User: How does a nanobody grip a site that mixes greasy side chains with charged ones, spread over helix, strand and loop? The target is a PaaI family thioesterase from a Lachnospiraceae bacterium.

Target sequence: MEIIEIKEGYAKAVLRVDERKVNPIGSVHGGCLFTLADTTAGSAATSHGVWMTTLDADIHFMRPALHQKTLYAEANEIKRGANISLYSVSITDEEGAELVRATFTFASLHKPIEDMGPDNENR

Starting nanobody: EVQLVESGGGQVETGGSLRLSCQASGSTGSILVMAWFRQRPGKEREFVATIAVPAGRTTYGSSVKGRFTISRDNAKSTVYLQMNSLKPEDTAVYYCYAREYFRQSWGQGTQVTVSS

Co-folded model of the target and the binder:
Amino acid sequence: MEIIEIKEGYAKAVLRVDERKVNPIGSVHGGCLFTLADTTAGSAATSHGVWMTTLDADIHFMRPALHQKTLYAEANEIKRGANISLYSVSITDEEGAELVRATFTFASLHKPIEDMGPDNENR
Amino acid sequence: EVQLVESGGGQVETGGSLRLSCQASGSTGSILVMAWFRQRPGKEREFVATIAVPAGRTTYGSSVKGRFTISRDNAKSTVYLQMNSLKPEDTAVYYCYAREYFRQSWGQGTQVTVSS
Repeated sequence: MEIIEIKEGYAKAVLRVDERKVNPIGSVHGGCLFTLADTTAGSAATSHGVWMTTLDADIHFMRPALHQKTLYAEANEIKRGANISLYSVSITDEEGAELVRATFTFASLHKPIEDMGPDNENR
Repeated sequence: EVQLVESGGGQVETGGSLRLSCQASGSTGSILVMAWFRQRPGKEREFVATIAVPAGRTTYGSSVKGRFTISRDNAKSTVYLQMNSLKPEDTAVYYCYAREYFRQSWGQGTQVTVSS
């Protein structure tokens, strides 16, 4: 997966589907879709310059991801608080059909993203 | 993935100036931070300056604040470090750094030597 655009409170990602990402019935694994959503929302949440951590998420798999070559995720800021922020994610296919809808809650770590150097990488 | 190439290093006298450049290429739309670090002889790599890419906020290490300025050219995915009032203790290899959400990338480094 690739994050292709970040703006303040927004991120867009693309996922190219291959055989390793599908379940036995040919649908993209729900865990793969969750990772795409979480990463996209996390990028949007950190776009303001501080590290954020996921508190919770709610995800709805509304249509099976069958026969798609490419999926798109867009994360949008619903609310930015001092400590808690809320983001929506939509995952669509190449024709714009919404396959997944999610909501993510983030807590601010109050830590500038530039403070995470090589000696302080999250392990 | 993101690749980083530094340029602009060299030798300069005490009190002089240099401007370093770092060109980012590849999937640059995912970059959250670009920064400069340096490694002085016999020392560990240390923070110099950062710029938050979407927000534009800059921060500086205490030893360079007021003398160094980090800036970015959005159209070229290029970050600069303007180094003024250079001192012998600024002699180091300077590294460009980029942070994505899960990944981080380093340049190969550029040598800056400040003579007395």

Advisor: It has to cover the nonpolar surface without depriving polar groups of partners. Every structure and binding outcome here is computed, not measured. Numbering runs sequentially along each chain, without an antibody scheme.

At the start, the nanobody's CDR1 lies against target Ile3, Ile6, Thr46 and Ile113. CDR2 reaches Lys7, Ser47 and Glu114, while CDR3 covers Trp51 and the helix around Thr39. Each design is compared with the parent sequence, the best so far.

User: What does V33I+R57P+Y101F do?

Advisor: It brings a large predicted loss. In the parent, Val33 of CDR1 touches target Ile113, Arg57 of CDR2 forms a salt bridge with Glu114 and a hydrogen bond to the Gly49 backbone, and Tyr101 of CDR3 rests on Thr39, Gly42, Thr46 and Trp51. The variant has no reliable placement. Proline cannot make arginine's bonds and phenylalanine lacks the hydroxyl, but this design cannot single out a cause.

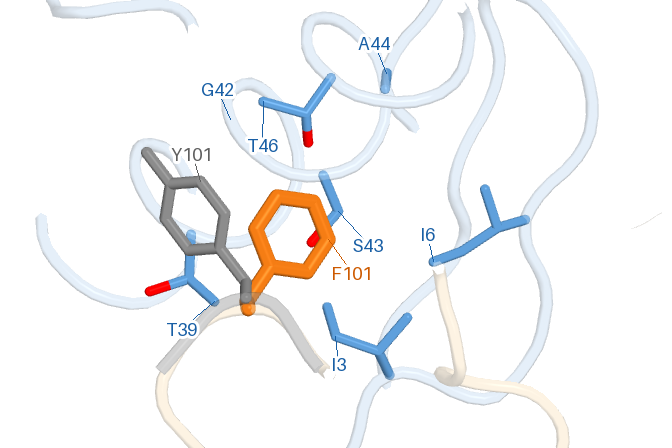
Y101F overlaid on the parent's pose near target Thr39, Gly42 and Thr46, with the old side chain gray, the new one orange and target residues blue. In every panel, a dashed line is a polar contact in that particular model; the text goes by what most predictions agree on, which may be fewer bonds.

User: What about Q104Y in CDR3?

Advisor: The modelled interface is essentially unchanged. Gln104 only grazes target Met116, Pro118 and Glu121. Tyrosine settles against Glu121, which also gains a salt bridge with the nanobody's Arg99. These contacts may be too peripheral to matter, and the parent stays.

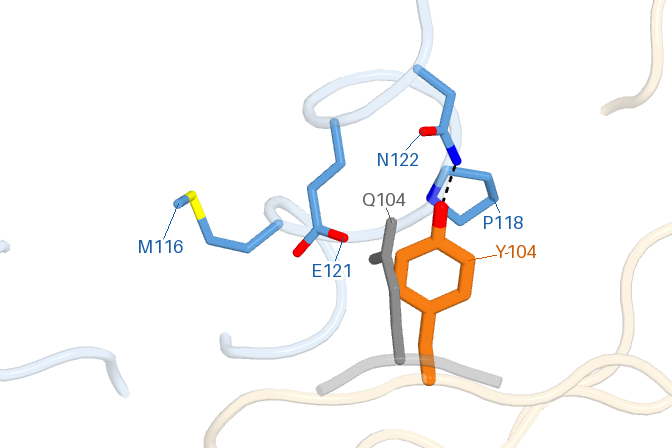
Q104Y with target Met116, Pro118 and Glu121.

User: And R99F, in the same loop?

Advisor: The modelled interface deteriorates sharply. Arg99 lies against target Trp51, and a second aromatic ring might seem a natural partner, yet with phenylalanine the nanobody finds no dependable pose. The rigid ring may fit poorly where a flexible chain can adapt.

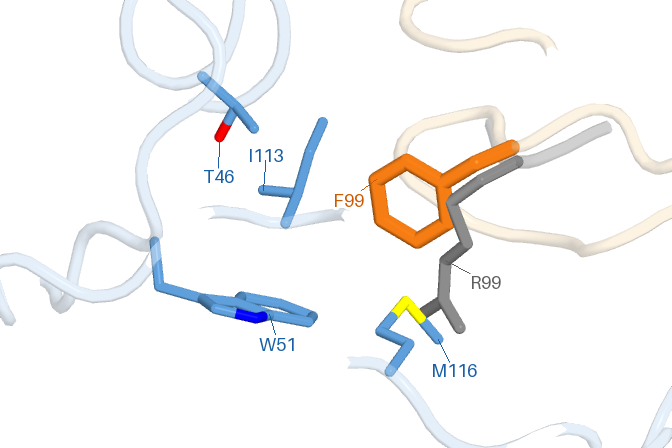
R99F with target Thr46, Trp51 and Ile113.

User: How does L32Y fare in CDR1?

Advisor: A large loss is predicted. Leu32 nestles among target Ile6, Thr46 and Ile113, a largely nonpolar setting that suits its branched hydrocarbon. The tyrosine variant cannot be placed with confidence, perhaps because a long, flat, polar-tipped side chain does not fit there.

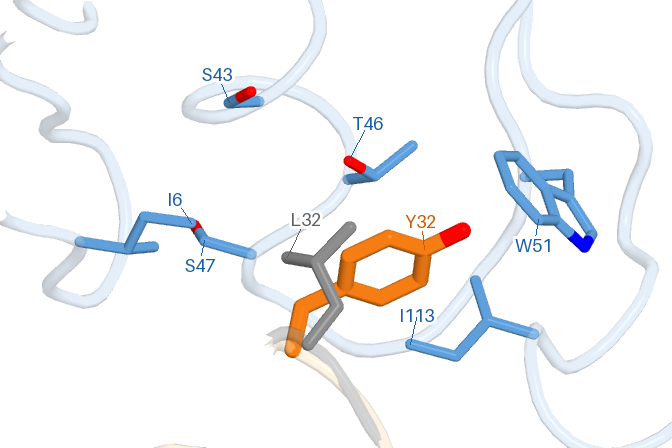
L32Y overlaid on the parent's pose, among target Ile6, Thr46 and Ile113.

User: What happens with V33I alone?

Advisor: The prediction hardly moves, so valine stays. Isoleucine keeps the contact with target Ile113 and extends to Glu114. Since the extra carbon is tolerated, the earlier triple mutant probably suffers from R57P, Y101F or the combination.

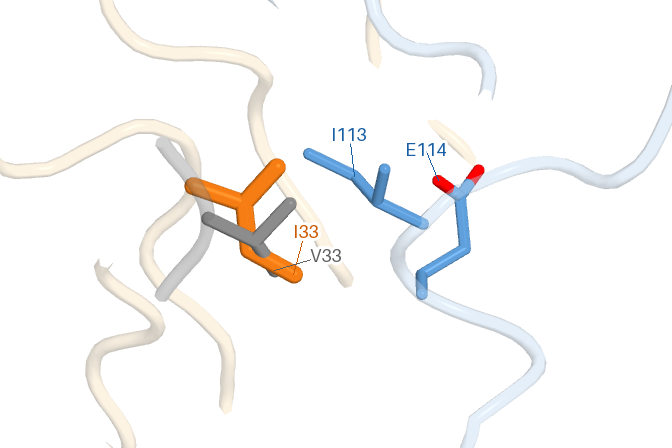
V33I beside target Ile113 and Glu114.

User: What does R99W give?

Advisor: A clear predicted loss, though milder than with phenylalanine. Arginine's contact with target Trp51 again gives way to an uncertain pose. Aromatic rings seem unsuited to this position, but size alone cannot be the reason, since the larger ring does less harm.

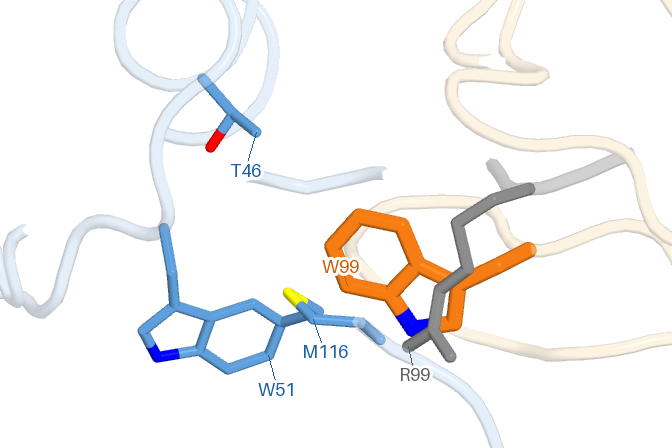
R99W with target Thr46, Trp51 and Met116.

User: Does R103K in CDR3 change anything?

Advisor: The modelled interface holds level. Neither arginine nor lysine keeps a lasting contact with the target here, and the charge is conserved, so little is at stake. The parent is kept.

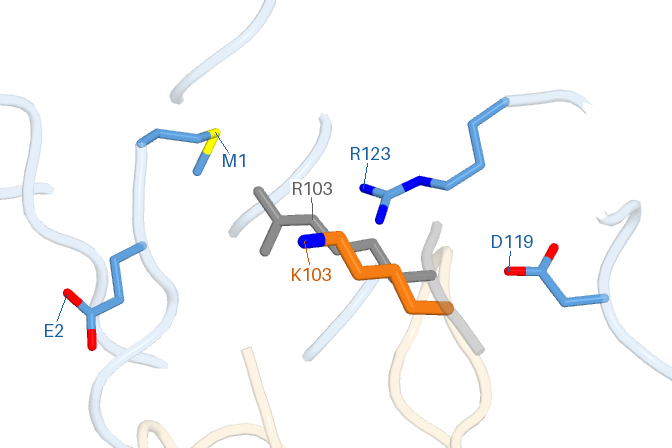
R103K with target Met1, Glu2, Asp119 and Arg123.

User: And F102R next door?

Advisor: This is a predicted gain. Phe102 simply leans on target Thr39, whereas arginine hydrogen-bonds to that threonine and forms a salt bridge with Asp38. This polar part of the helix appears better served by a positive hydrogen-bond donor than by a nonpolar ring. Although the nanobody's Gly29 loses its backbone hydrogen bond to target Ile6, the design becomes the parent sequence.

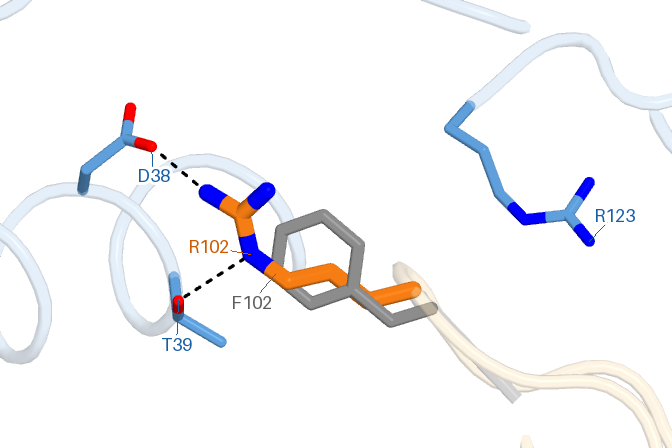
F102R beside target Asp38 and Thr39.

User: What comes of S30G+T50S+R102K?

Advisor: The modelled interface improves, and all three mutations carry forward. In CDR1, Ser30 only rests against target Ile3, while Gly30 makes a backbone-to-backbone hydrogen bond with it, possibly helped by glycine's freedom to bend. In CDR2, Ser50 touches Glu114 as threonine does. Lys102 retains the Asp38 salt bridge and Thr39 hydrogen bond, and also packs against Thr39. Because the mutations arrive together, none can take the credit alone.

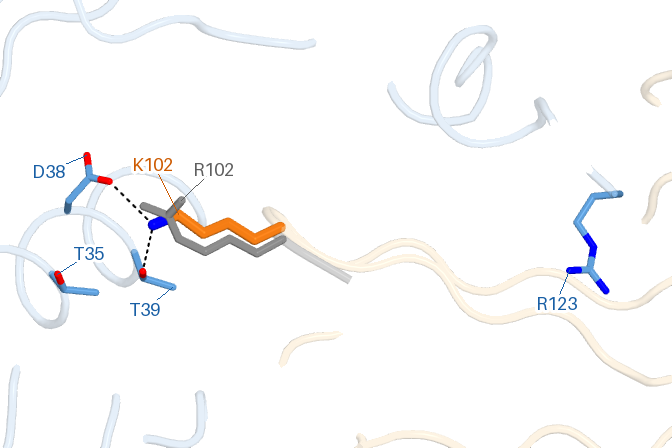
R102K with target Thr35, Asp38 and Thr39.

User: How does L32H do on that parent?

Advisor: It gives a large predicted loss. Histidine keeps leucine's contacts with target Ile6, Thr46 and Ile113, and even adds hydrogen bonds to Thr46 and the Ser43 backbone, while the nanobody's Lys102 loses its hydrogen bond to Thr39. The new bonds may not repay the cost of stripping water from a polar ring in greasy surroundings. Leucine stays.

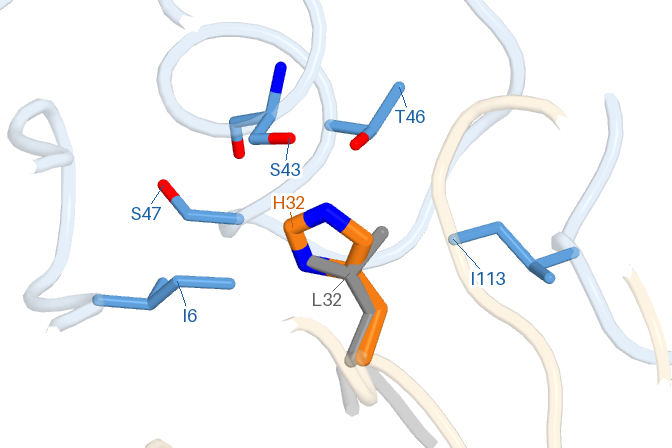
L32H among target Ile6, Ser43, Thr46 and Ile113.

User: What about S50Y?

Advisor: The modelled interface deteriorates. Tyrosine sits against target Glu114 just as serine does, so the contacts do not explain the result. With threonine and serine both accommodated, a reasonable inference is that the position prefers something small.

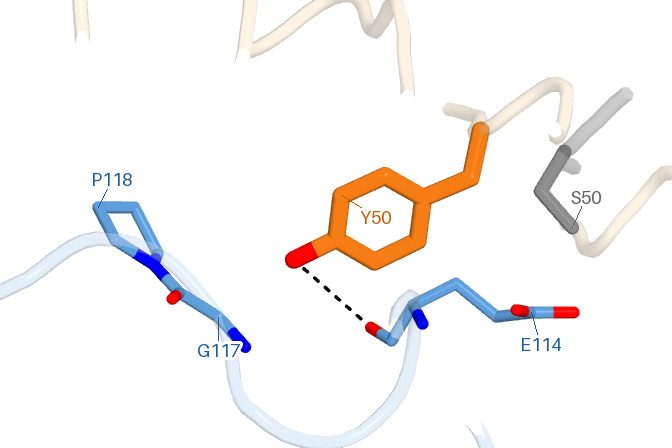
S50Y near target Glu114, Gly117 and Pro118.

User: And L32Y in the current background?

Advisor: The predicted loss is again large. Tyrosine keeps target Thr46 and reaches Gly49, but gives up Ile6 and Ile113. Elsewhere, the nanobody's Ser27, Ser50 and Tyr101 part from Glu2, Glu114 and Ser43, respectively. Its Phe37 gains Met116, Tyr97 gains Ile113 and Tyr101 hydrogen-bonds to Asp38, evidently without compensating. As with histidine, a polar ring seems a poor substitute for leucine.

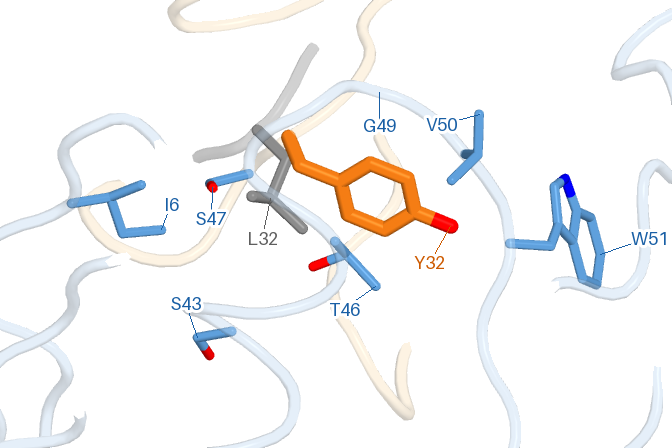
L32Y with target Ile6, Thr46 and Gly49.

User: What does R99S do?

Advisor: There is no appreciable predicted change, and arginine is retained. In this parent Arg99 contacts target Trp51 and Ile113, whereas serine just brushes Trp51. The nanobody shifts, bringing its Val33 and framework residues Phe37 and Phe47 onto Met116, which may offset the lost packing. The charge looks dispensable in this background, suggesting that the aromatic variants suffer from what they add.

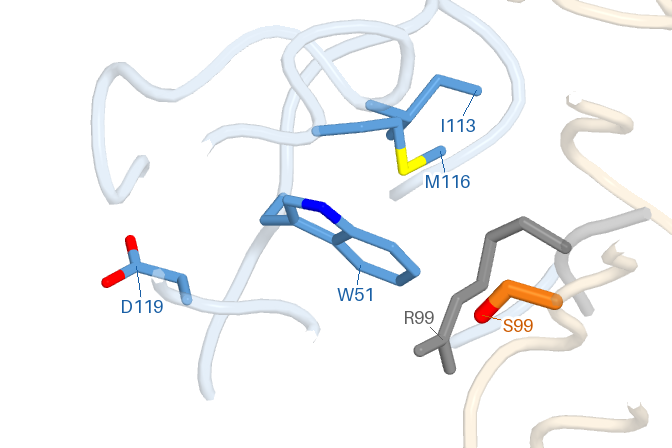
R99S with target Trp51, Ile113 and Met116.

User: And Q104S?

Advisor: The outcome is neutral in the model. Gln104 now only skims target Asn120, and serine has no persistent partner. Together with the tyrosine result, this suggests the position contributes little. The parent stands.

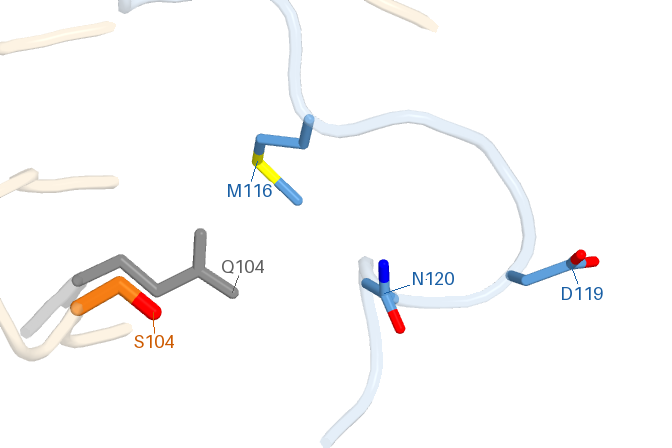
Q104S with target Met116, Asp119 and Asn120.

User: How does Y97V, at the base of CDR3, turn out?

Advisor: Neither gain nor loss is predicted, so it is not adopted. Tyr97 has no stable target contact in the parent, and valine only grazes Met116. The pose moves, letting the nanobody's Ala35, Phe37 and Phe47 meet that methionine. As with R99S, more packing around Met116 comes without a net benefit.

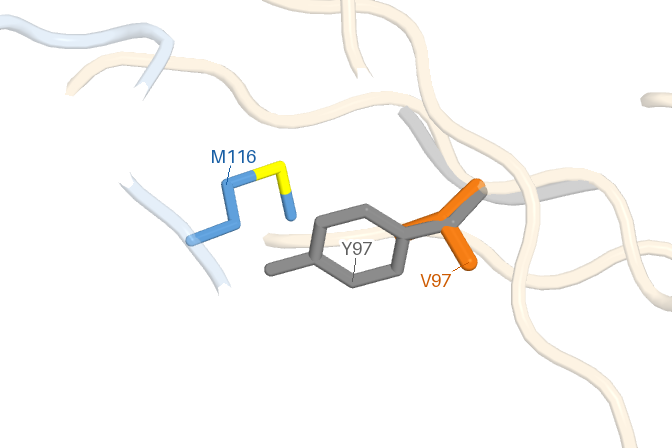
Y97V near target Met116, with the parent overlaid on the variant's pose.

User: What about P54L in CDR2?

Advisor: The modelled interface improves, and leucine is kept. Pro54 touches only target Ser47 in this parent, while leucine also reaches Ile6 and Lys7. Its longer side chain plausibly covers nonpolar surface between helix and strand, and removing proline may let the loop adjust. The nanobody's Ser50 also gains a hydrogen bond to the Glu114 backbone, Ala52 meets Ile113, and Arg57 packs against Glu114.

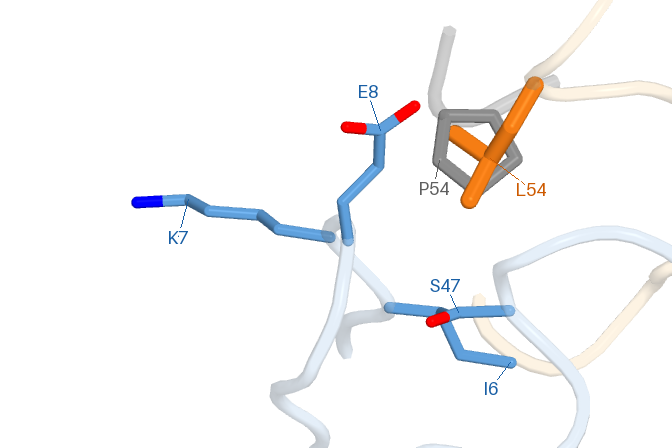
P54L with target Ile6, Lys7 and Ser47.

User: Which design is best overall?

Advisor: That one, which carries S30G+T50S+P54L+F102K relative to the start. It shows a large predicted gain over the starting nanobody, and its interface is modelled with confidence.

Final sequence: EVQLVESGGGQVETGGSLRLSCQASGSTGGILVMAWFRQRPGKEREFVASIAVLAGRTTYGSSVKGRFTISRDNAKSTVYLQMNSLKPEDTAVYYCYAREYKRQSWGQGTQVTVSS

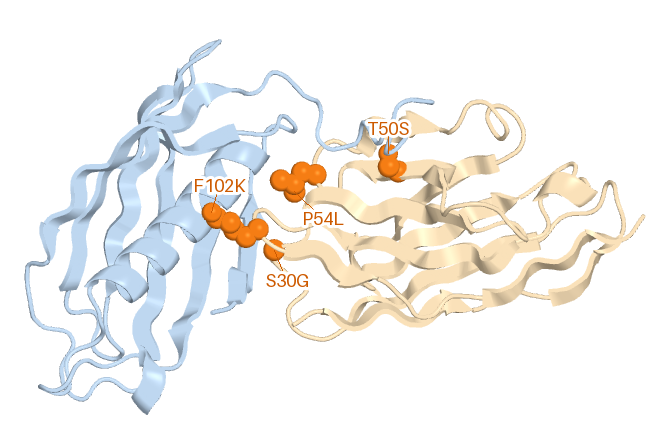
The final complex, with the target pale blue, the nanobody pale orange and the side chains that differ from the start as orange spheres.

User: So what does this target want from a binder?

Advisor: The predictions favor branched aliphatic side chains around target Ile6: the binder's Leu32, which in the final model also touches Thr46 and Trp51, and Leu54, which reaches Lys7 and Ser47. At binder position 102 they favor lysine or arginine to pair with target Asp38. Beside it, Tyr101 covers the helix at Thr39, Gly42 and Ser43, though its contribution is not isolated.

Along the target's first strand, the favored design bonds Gly30 to the Ile3 backbone and Ser27 to Glu2. It holds target Glu114 with a small hydroxyl side chain at 50 and a salt bridge from Arg57, while its Val33, Ala52, Phe37 and Phe47 cover the nonpolar Ile113 and Met116.

The predictions disfavor tyrosine or histidine at binder position 32, phenylalanine or tryptophan at 99, tyrosine at 50, and the combination containing R57P and Y101F. The mutations tried at 97, 103 and 104 make little difference. Extra contacts alone are a poor guide, and the modelled gains come with side chains that suit the shape and polarity of the target surface they face.